Designing a minibinder against ApaG

A phenylalanine sits on a strand of the target, protein ApaG from Betaproteobacteria, in a site that also offers aliphatic side chains, an arginine and an acidic loop.

Target sequence: MSNSPLTVQVEPRFLADQSSAGDGIYTFSYTITVTNTATVPMQLIARRWVINDASGHTQEVKGLGVIGQQPLLAPGESFRYTSGCRLQAPSGTMHGSYFVVSEEGERFDVPVPMFVLEADADGAAGTRVLH

Starting binder: QKIKFKDASEMHLYLKDFYEEAEEKGLDTKKYQKLFKKFFKYAMLKEKLSKEEKEKILKELEKELNELIEEFKREIQ

A model of the two together, with the target as the first chain:
């Protein structure tokens, strides 16, 4: 049985067409699916992210909701969204949490375990592997 | 003293921030939980409410939030 009322699934992706290694710009998206696995309705209120990159930069992002929304999730319901970030290095990590409240007003801190942001080594390596 | 809030979202942010600070200081958080419950009910119902009904409820929530903030300030003196 999960200790958290929401499960969190993250799919990060490097956006090569929005990146420039020469300019030190590495752009990623991450698609997140949150699912209410509890037996009562939940609302996602706010998010907090800590983003570290290989160049030693750390960013902290705090904000109300996600993508301008504070989803209300019935038991079993999921909410899926995509957002992005930019690093000054080709790799880094993200971790954080959601501030979540039940219909009874009970607060939960829903952790998002660390996940890796990694630029493709380059297009050449990936192409040859496929062959 | 009284804070005028723009909308429910701004009130939610303040309630969250003061709840977190109360938690960090070891204060009783039951009143914060009760107010979160009222905001939850509002969020569930707001699409079915008239403009006048929403304004009345938000004004009541604003009053309660301000009272909670004033209590917080007294507790940390």
């Amino acid at each position: 049985m999960s200790n958290s009322p929401l499960t969190v699934q993250v799919e990060p992706r490097f956006l090569a067409d929005q990146s420039s290694a020469g300019d030190g710009i590495y752009t990623f998206s991450y698609t997140i699916t949150v699912t209410n696995t509890a037996t009562v309705p939940m609302q996602l209120i706010a998010r907090r992210w800590v983003i570290n990159d290989a160049s030693g930069h750390t960013q902290e992002v705090k904000g109300l909701g996600v993508i301008g929304q504070q989803p209300l999730l019935a038991p079993g319901e999921s909410f899926r969204y995509t957002s992005g970030c930019r690093l000054q290095a080709p790799s880094g990590t993200m971790h954080g949490s959601y501030f979540v409240v039940s219909e009874e007003g009970e607060r939960f801190d829903v952790p998002v375990p660390m996940f890796v942001l990694e630029a493709d080594a380059d297009g050449a390596a990936g192409t040859r592997v496929l062959h | 003293q009284k804070i005028k809030f723009k909308d429910a979202s701004e009130m939610h942010l303040y309630l969250k921030d003061f709840y977190e600070e109360a938690e960090e200081k070891g204060l009783d958080t039951k009143k914060y939980q009760k107010l979160f419950k009222k905001f939850f009910k509002y969020a569930m119902l707001k699409e079915k409410l008239s403009k006048e009904e929403k304004e009345k409820i938000l004004k009541e929530l604003e009053k309660e939030l301000n009272e909670l903030i004033e209590e917080f300030k007294r507790e940390i003196q």

The 77-residue binder meets this site with two helices. The first covers the target's Ile45, Leu64, Phe99 and Arg107, and the second lies along the target's loop around Glu104. All structures and binding outcomes here are computational estimates, and none has been measured. Replacements are always made in the binder, and each mutant is compared with the parent, the best design so far.

Problem: What follows from changing serine 9 to alanine, glutamine 33 to threonine and phenylalanine 40 to tyrosine?

Solution: Binding is predicted to weaken greatly. In the parent, Phe40 nestles among target residues including Pro41, Met42 and Leu72, where an added hydroxyl might fit poorly. The mutant cannot be placed reliably, so the cause stays uncertain.

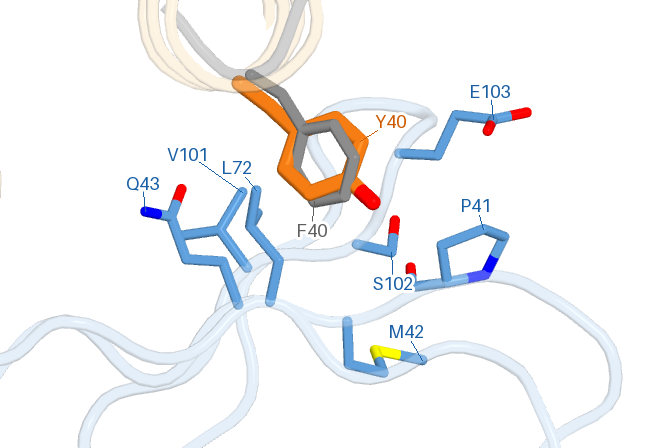
Phenylalanine 40 to tyrosine, old side chain gray and new orange, with target residues including Pro41, Met42 and Leu72 in blue. These views use one predicted model apiece and draw its polar contacts as dashes; the discussion ignores those that don't recur across predictions.

Problem: What about lysine 16 to valine, lysine 37 to tyrosine and alanine 43 to isoleucine?

Solution: A large loss is predicted. Position 37 gives up its salt bridge to target Glu104, position 16 loses target Ala46, and binder His12 leaves target Ile45. New salt bridges to target Lys62 apparently cannot compensate.

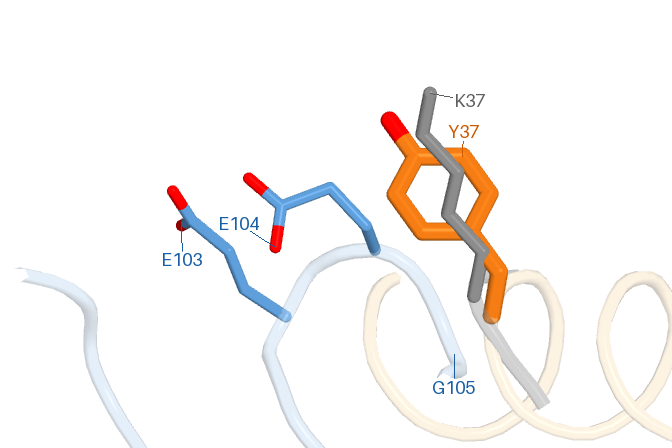
Lysine 37 to tyrosine, beside target Glu103, Glu104 and Gly105.

Problem: How do leucine 13 to valine, lysine 16 to serine and alanine 43 to serine fare?

Solution: They are predicted to weaken binding. Binder Ser43 gains a hydrogen bond to target Gln43, but position 16 no longer reaches target Ala46. The two shortened side chains may cover the hydrophobic strands less well.

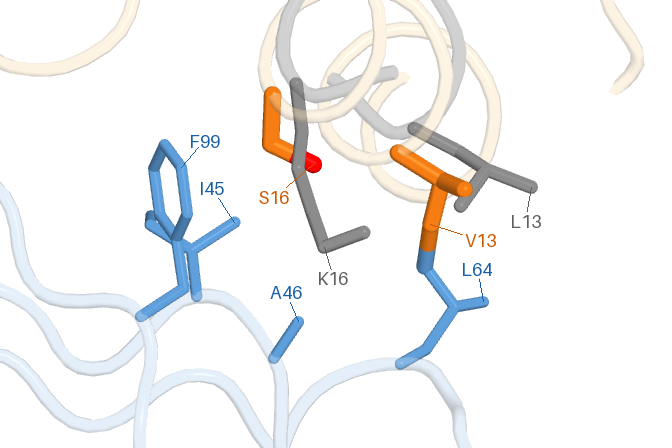
Lysine 16 to serine and leucine 13 to valine, near target Ala46, Leu64 and Phe99.

Problem: What comes of histidine 12 to leucine, glutamine 33 to arginine and alanine 43 to serine?

Solution: Binding is predicted to strengthen, and this mutant becomes the parent. Binder Leu12 keeps target Ile45 and adds Gln70, while binder Ser43 hydrogen-bonds to target Gln43 and rests against Leu72. Position 33 loses a hydrogen bond to the target's Glu104 backbone. Leucine plausibly suits its nonpolar neighbor, though no replacement can take sole credit.

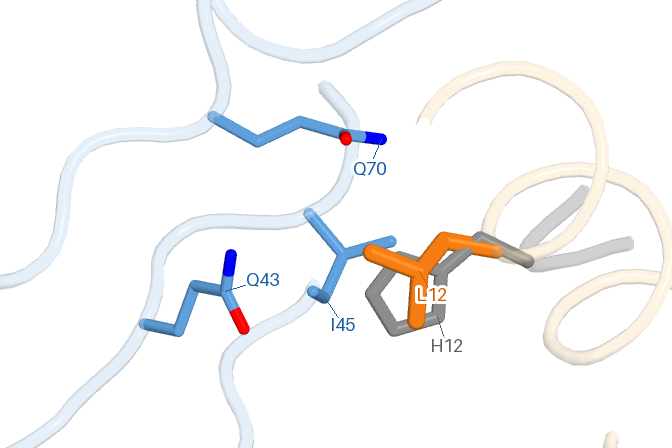
Histidine 12 to leucine, with target Gln43, Ile45 and Gln70.

Problem: What does phenylalanine 36 to isoleucine do?

Solution: It brings a predicted gain and is carried forward. This second-helix position keeps target Val101 and trades Phe99 for Gly105. Elsewhere, some contacts lapse, but binder Leu13 reaches target Phe99 and binder Lys16 forms a salt bridge with target Asp109. The smaller side chain may let the first helix settle differently.

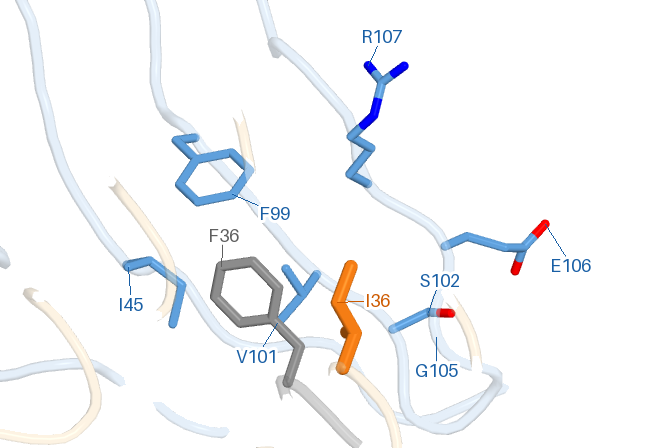
Phenylalanine 36 to isoleucine, among target Phe99, Val101 and Gly105.

Problem: How does binding respond to leucine 13 to methionine with lysine 37 to glutamine?

Solution: It is predicted to weaken sharply. Binder Met13 retains target Leu64 but loses Ala46 and Phe99, and the salt bridge to target Asp109 disappears. Binder Gln37 adds a hydrogen bond to the target's Glu104 backbone, seemingly too little to offset the poorer packing.

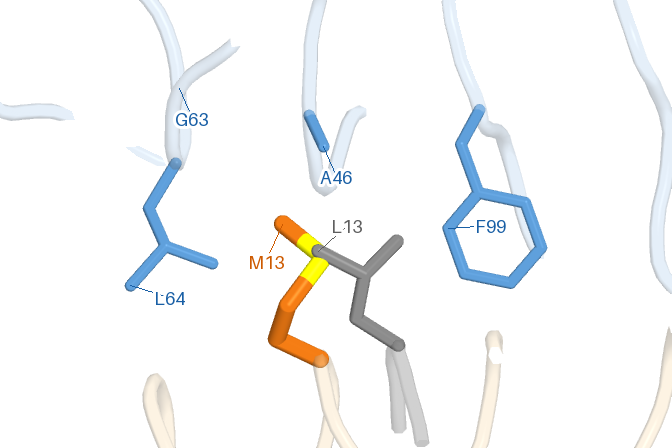
Leucine 13 to methionine, near target Ala46, Leu64 and Phe99.

Problem: What happens with lysine 16 to serine and glutamate 20 to aspartate?

Solution: Predicted binding is about the same, and the parent stays. Position 16 exchanges its salt bridge to target Asp109 for hydrogen bonds to target Arg107. Binder Asp20 still pairs with that arginine and avoids the like charge of Asp109, so gains and losses may cancel.

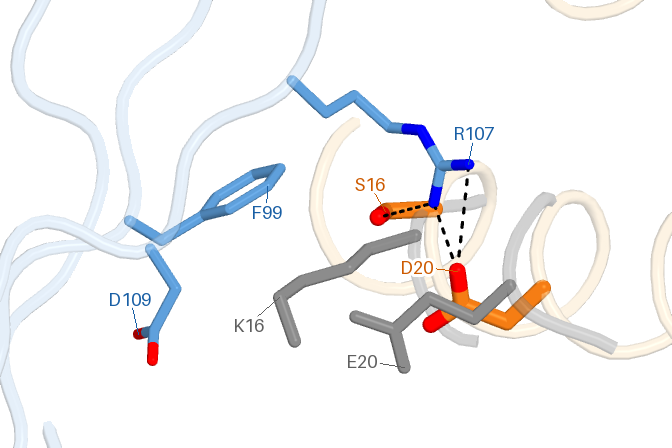
Lysine 16 to serine and glutamate 20 to aspartate, with target Phe99, Arg107 and Asp109.

Problem: What is the effect of leucine 12 to histidine alone?

Solution: The predicted loss is large. The parent's Leu12 lies against target Ile45, whereas the mutant has no dependable bound arrangement. In this parent, an aliphatic side chain seems to suit that spot much better than a polar ring.

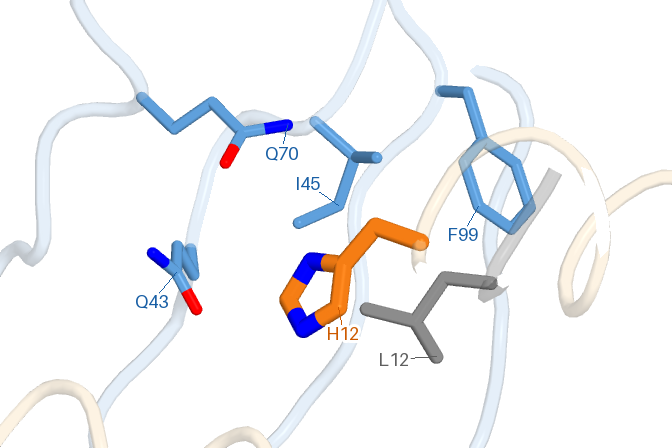
Leucine 12 to histidine, near target Gln43, Ile45 and Gln70.

Problem: What about lysine 16 to alanine, arginine 33 to glutamine and serine 43 to alanine?

Solution: Together they are predicted to weaken binding greatly. Position 33 keeps its contacts, but the salt bridge to target Asp109 and the hydrogen bond to target Gln43 vanish. Binder Glu20 also parts from target Arg107. These missing polar links probably contribute.

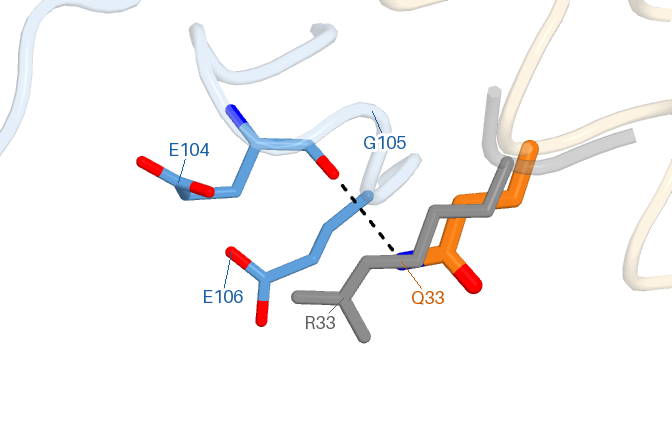
Arginine 33 to glutamine, beside target Glu104, Gly105 and Glu106.

Problem: How do glutamate 10 to aspartate and glutamate 23 to tryptophan fare?

Solution: The result is a large predicted loss, with no trustworthy placement of the binder. In the parent, Glu10 only grazes target Leu64, while Glu23 pairs with target Arg107. Exchanging that charge for a bulky ring is the likelier cause.

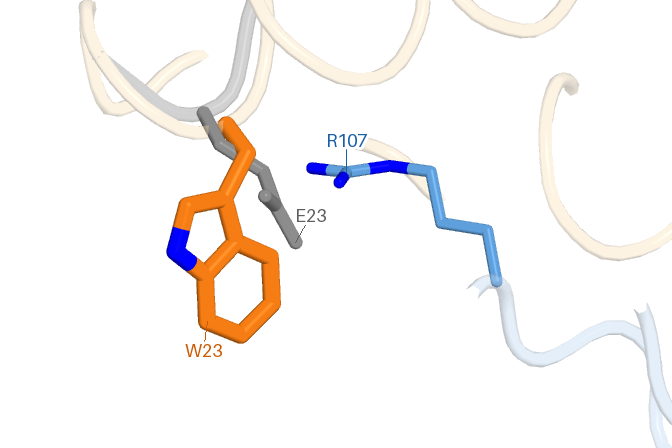
Glutamate 23 to tryptophan, laid onto the parent's pose beside target Arg107.

Problem: What does lysine 16 to serine do by itself?

Solution: It is predicted to weaken binding. Binder Ser16 hydrogen-bonds to target Arg107, but the bridge to target Asp109 goes, and binder Glu20 loses hold of the arginine. Aspartate 20 kept that pairing beside the same serine, which may explain why the earlier combination was tolerated.

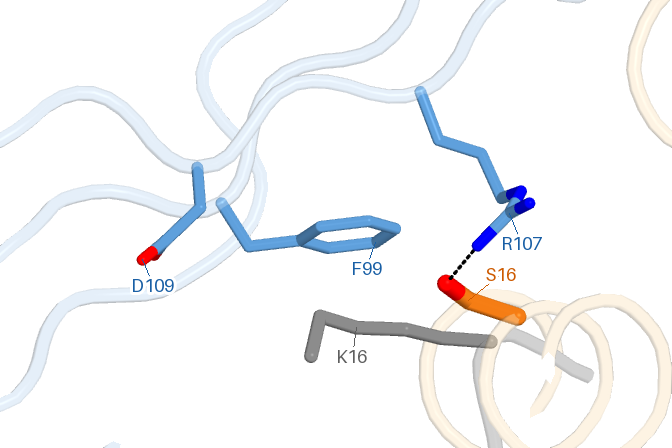
Lysine 16 to serine, with target Phe99, Arg107 and Asp109.

Problem: What comes of serine 9 to alanine with glutamate 20 to aspartate?

Solution: A gain is predicted, making this the new parent. Binder Ala9 touches target Leu64 and Gln70, as serine did. The shorter acid at position 20 keeps its bridge to target Arg107 while standing clear of target Asp109. Reduced repulsion is a plausible reason, though alanine may contribute.

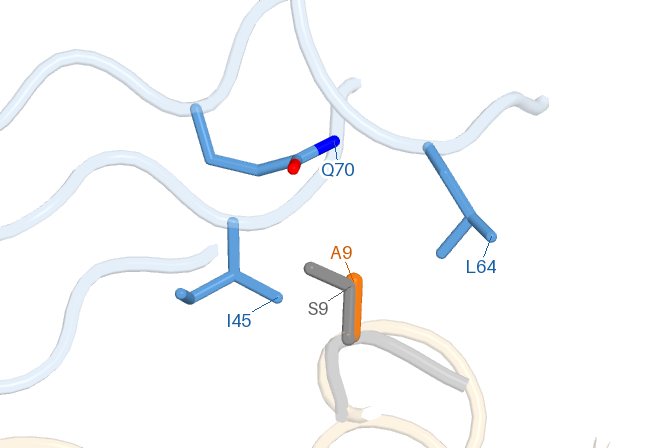
Serine 9 to alanine, near target Ile45, Leu64 and Gln70.

Problem: What follows from leucine 12 to histidine, tyrosine 19 to glutamine and arginine 33 to lysine?

Solution: Little change in binding is predicted, and the parent is retained. Binder His12 touches target Ile45 and Val101, and binder Lys33 pairs with target Glu106, while the bridge to target Asp109 is lost. The cost of histidine 12 apparently depends on its surroundings.

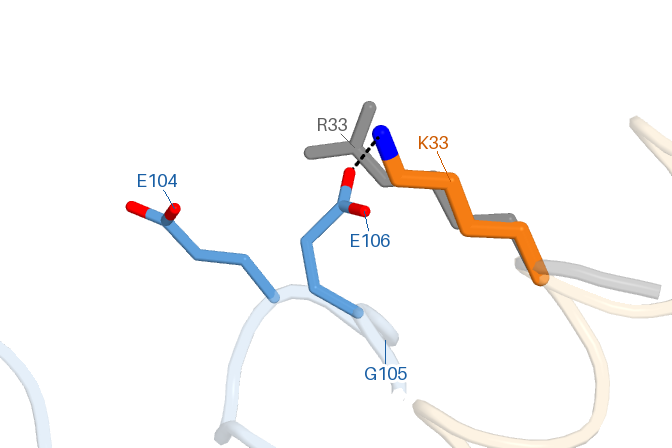
Arginine 33 to lysine, beside target Glu104, Gly105 and Glu106.

Problem: What is the effect of tyrosine 19 to phenylalanine?

Solution: Predicted binding holds level, so tyrosine stays. Either ring lies against target Arg107, suggesting that the hydroxyl adds little.

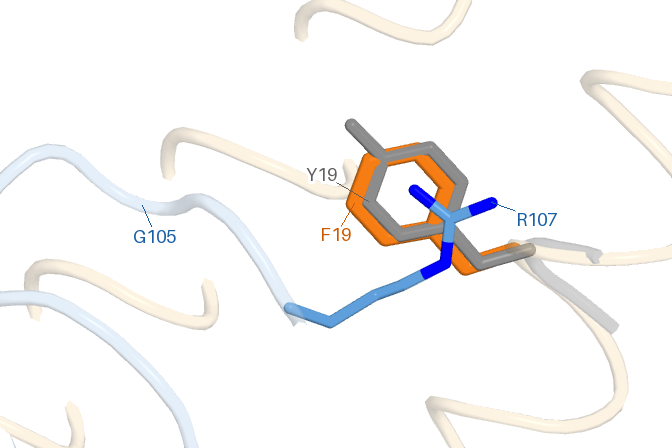
Tyrosine 19 to phenylalanine, with target Gly105 and Arg107.

Problem: What about tyrosine 19 to glutamate with phenylalanine 39 to leucine?

Solution: A loss is predicted. Binder Glu19 adds a salt bridge to target Arg107, and position 39 has no lasting target contact before or after. The contacts do not explain this outcome.

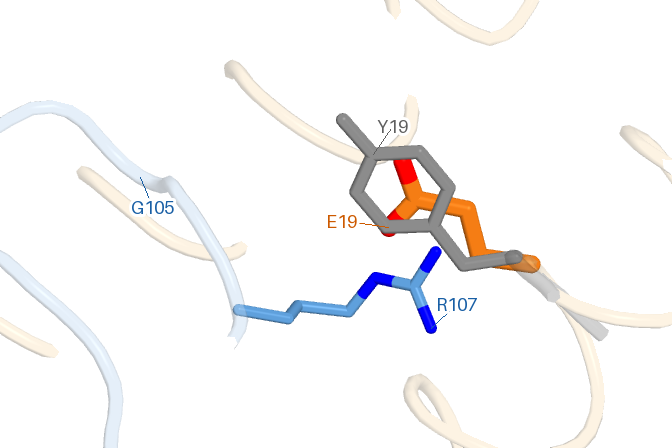
Tyrosine 19 to glutamate, with target Gly105 and Arg107.

Problem: How does glutamate 23 to glutamine fare?

Solution: It leaves predicted binding essentially unchanged and is not adopted. A hydrogen bond to target Arg107 takes the place of the salt bridge, so a neutral polar partner appears sufficient here.

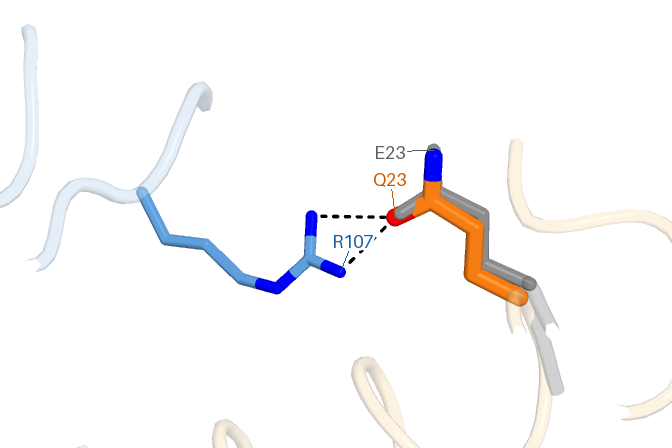
Glutamate 23 to glutamine, beside target Arg107.

Problem: What happens with leucine 12 to histidine, leucine 13 to valine and tyrosine 14 to lysine?

Solution: Binding is predicted to weaken greatly. Binder His12 still meets target Ile45, and position 14 remains off the interface. Binder Val13 keeps target Leu64 but loses Ala46 and Phe99, as methionine did, so thinner hydrophobic coverage may be partly responsible.

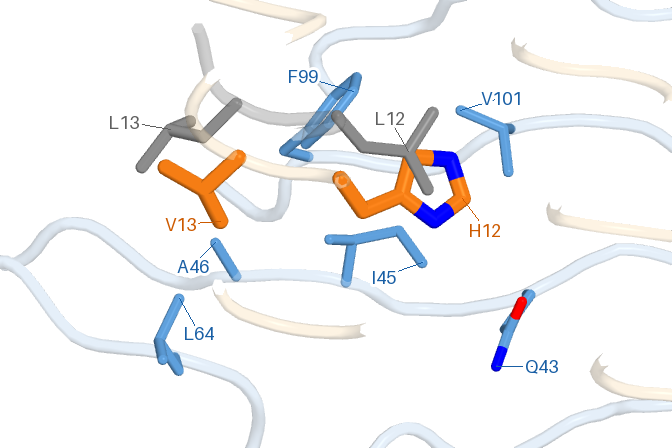
Leucine 13 to valine and leucine 12 to histidine, near target Ile45, Ala46, Leu64 and Phe99.

Problem: What do lysine 2 to asparagine and arginine 33 to lysine do?

Solution: Binding is predicted to stay much the same, and the parent stands. Position 2, in a loop, makes no persistent target contact. Position 33 swaps a hydrogen bond to the target's Glu104 backbone for a salt bridge to target Glu106, apparently an even trade.

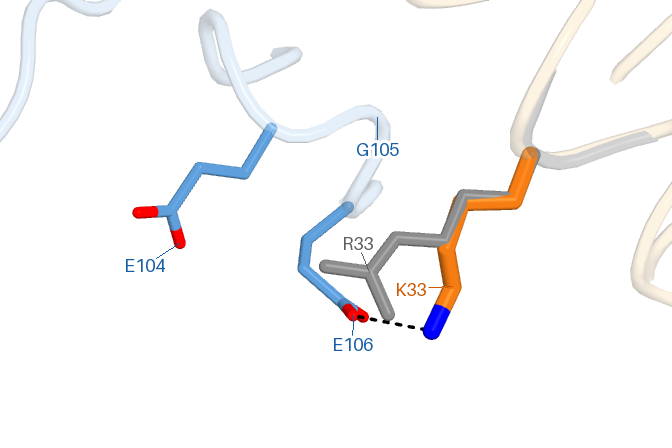
Arginine 33 to lysine, with target Glu104, Gly105 and Glu106.

The best design overall carries serine 9 to alanine, histidine 12 to leucine, glutamate 20 to aspartate, glutamine 33 to arginine, phenylalanine 36 to isoleucine and alanine 43 to serine. Its interface is modelled with confidence, and its predicted gain over the start is large.

Final binder: QKIKFKDAAEMLLYLKDFYDEAEEKGLDTKKYRKLIKKFFKYSMLKEKLSKEEKEKILKELEKELNELIEEFKREIQ

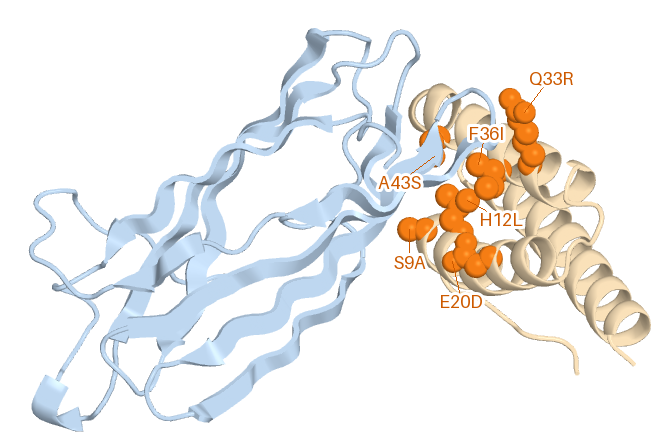
The whole final complex, target pale blue and binder pale orange, with side chains that differ from the start as orange spheres.

On the binder's first helix, the predictions favor leucines at 12 and 13 to cover the target's Ile45, Ala46, Leu64 and Phe99, with a small residue at 9. They favor Lys16 opposite target Asp109. Around target Arg107, they suggest a short acid at 20, an aromatic ring at 19, and glutamate or glutamine at 23.

On the second helix, they favor isoleucine over phenylalanine at 36, against target Val101. The best design also keeps Phe40 beside target Pro41 and Leu72, Ser43 bonded to target Gln43, and Lys37 against target Glu104, while either arginine or lysine serves at 33.

The predictions argue against histidine at 12 or serine at 16 without compensating replacements. Valine or methionine at 13, tryptophan at 23 and tyrosine at 40 also call for caution, although their predicted losses all come in combination with other changes.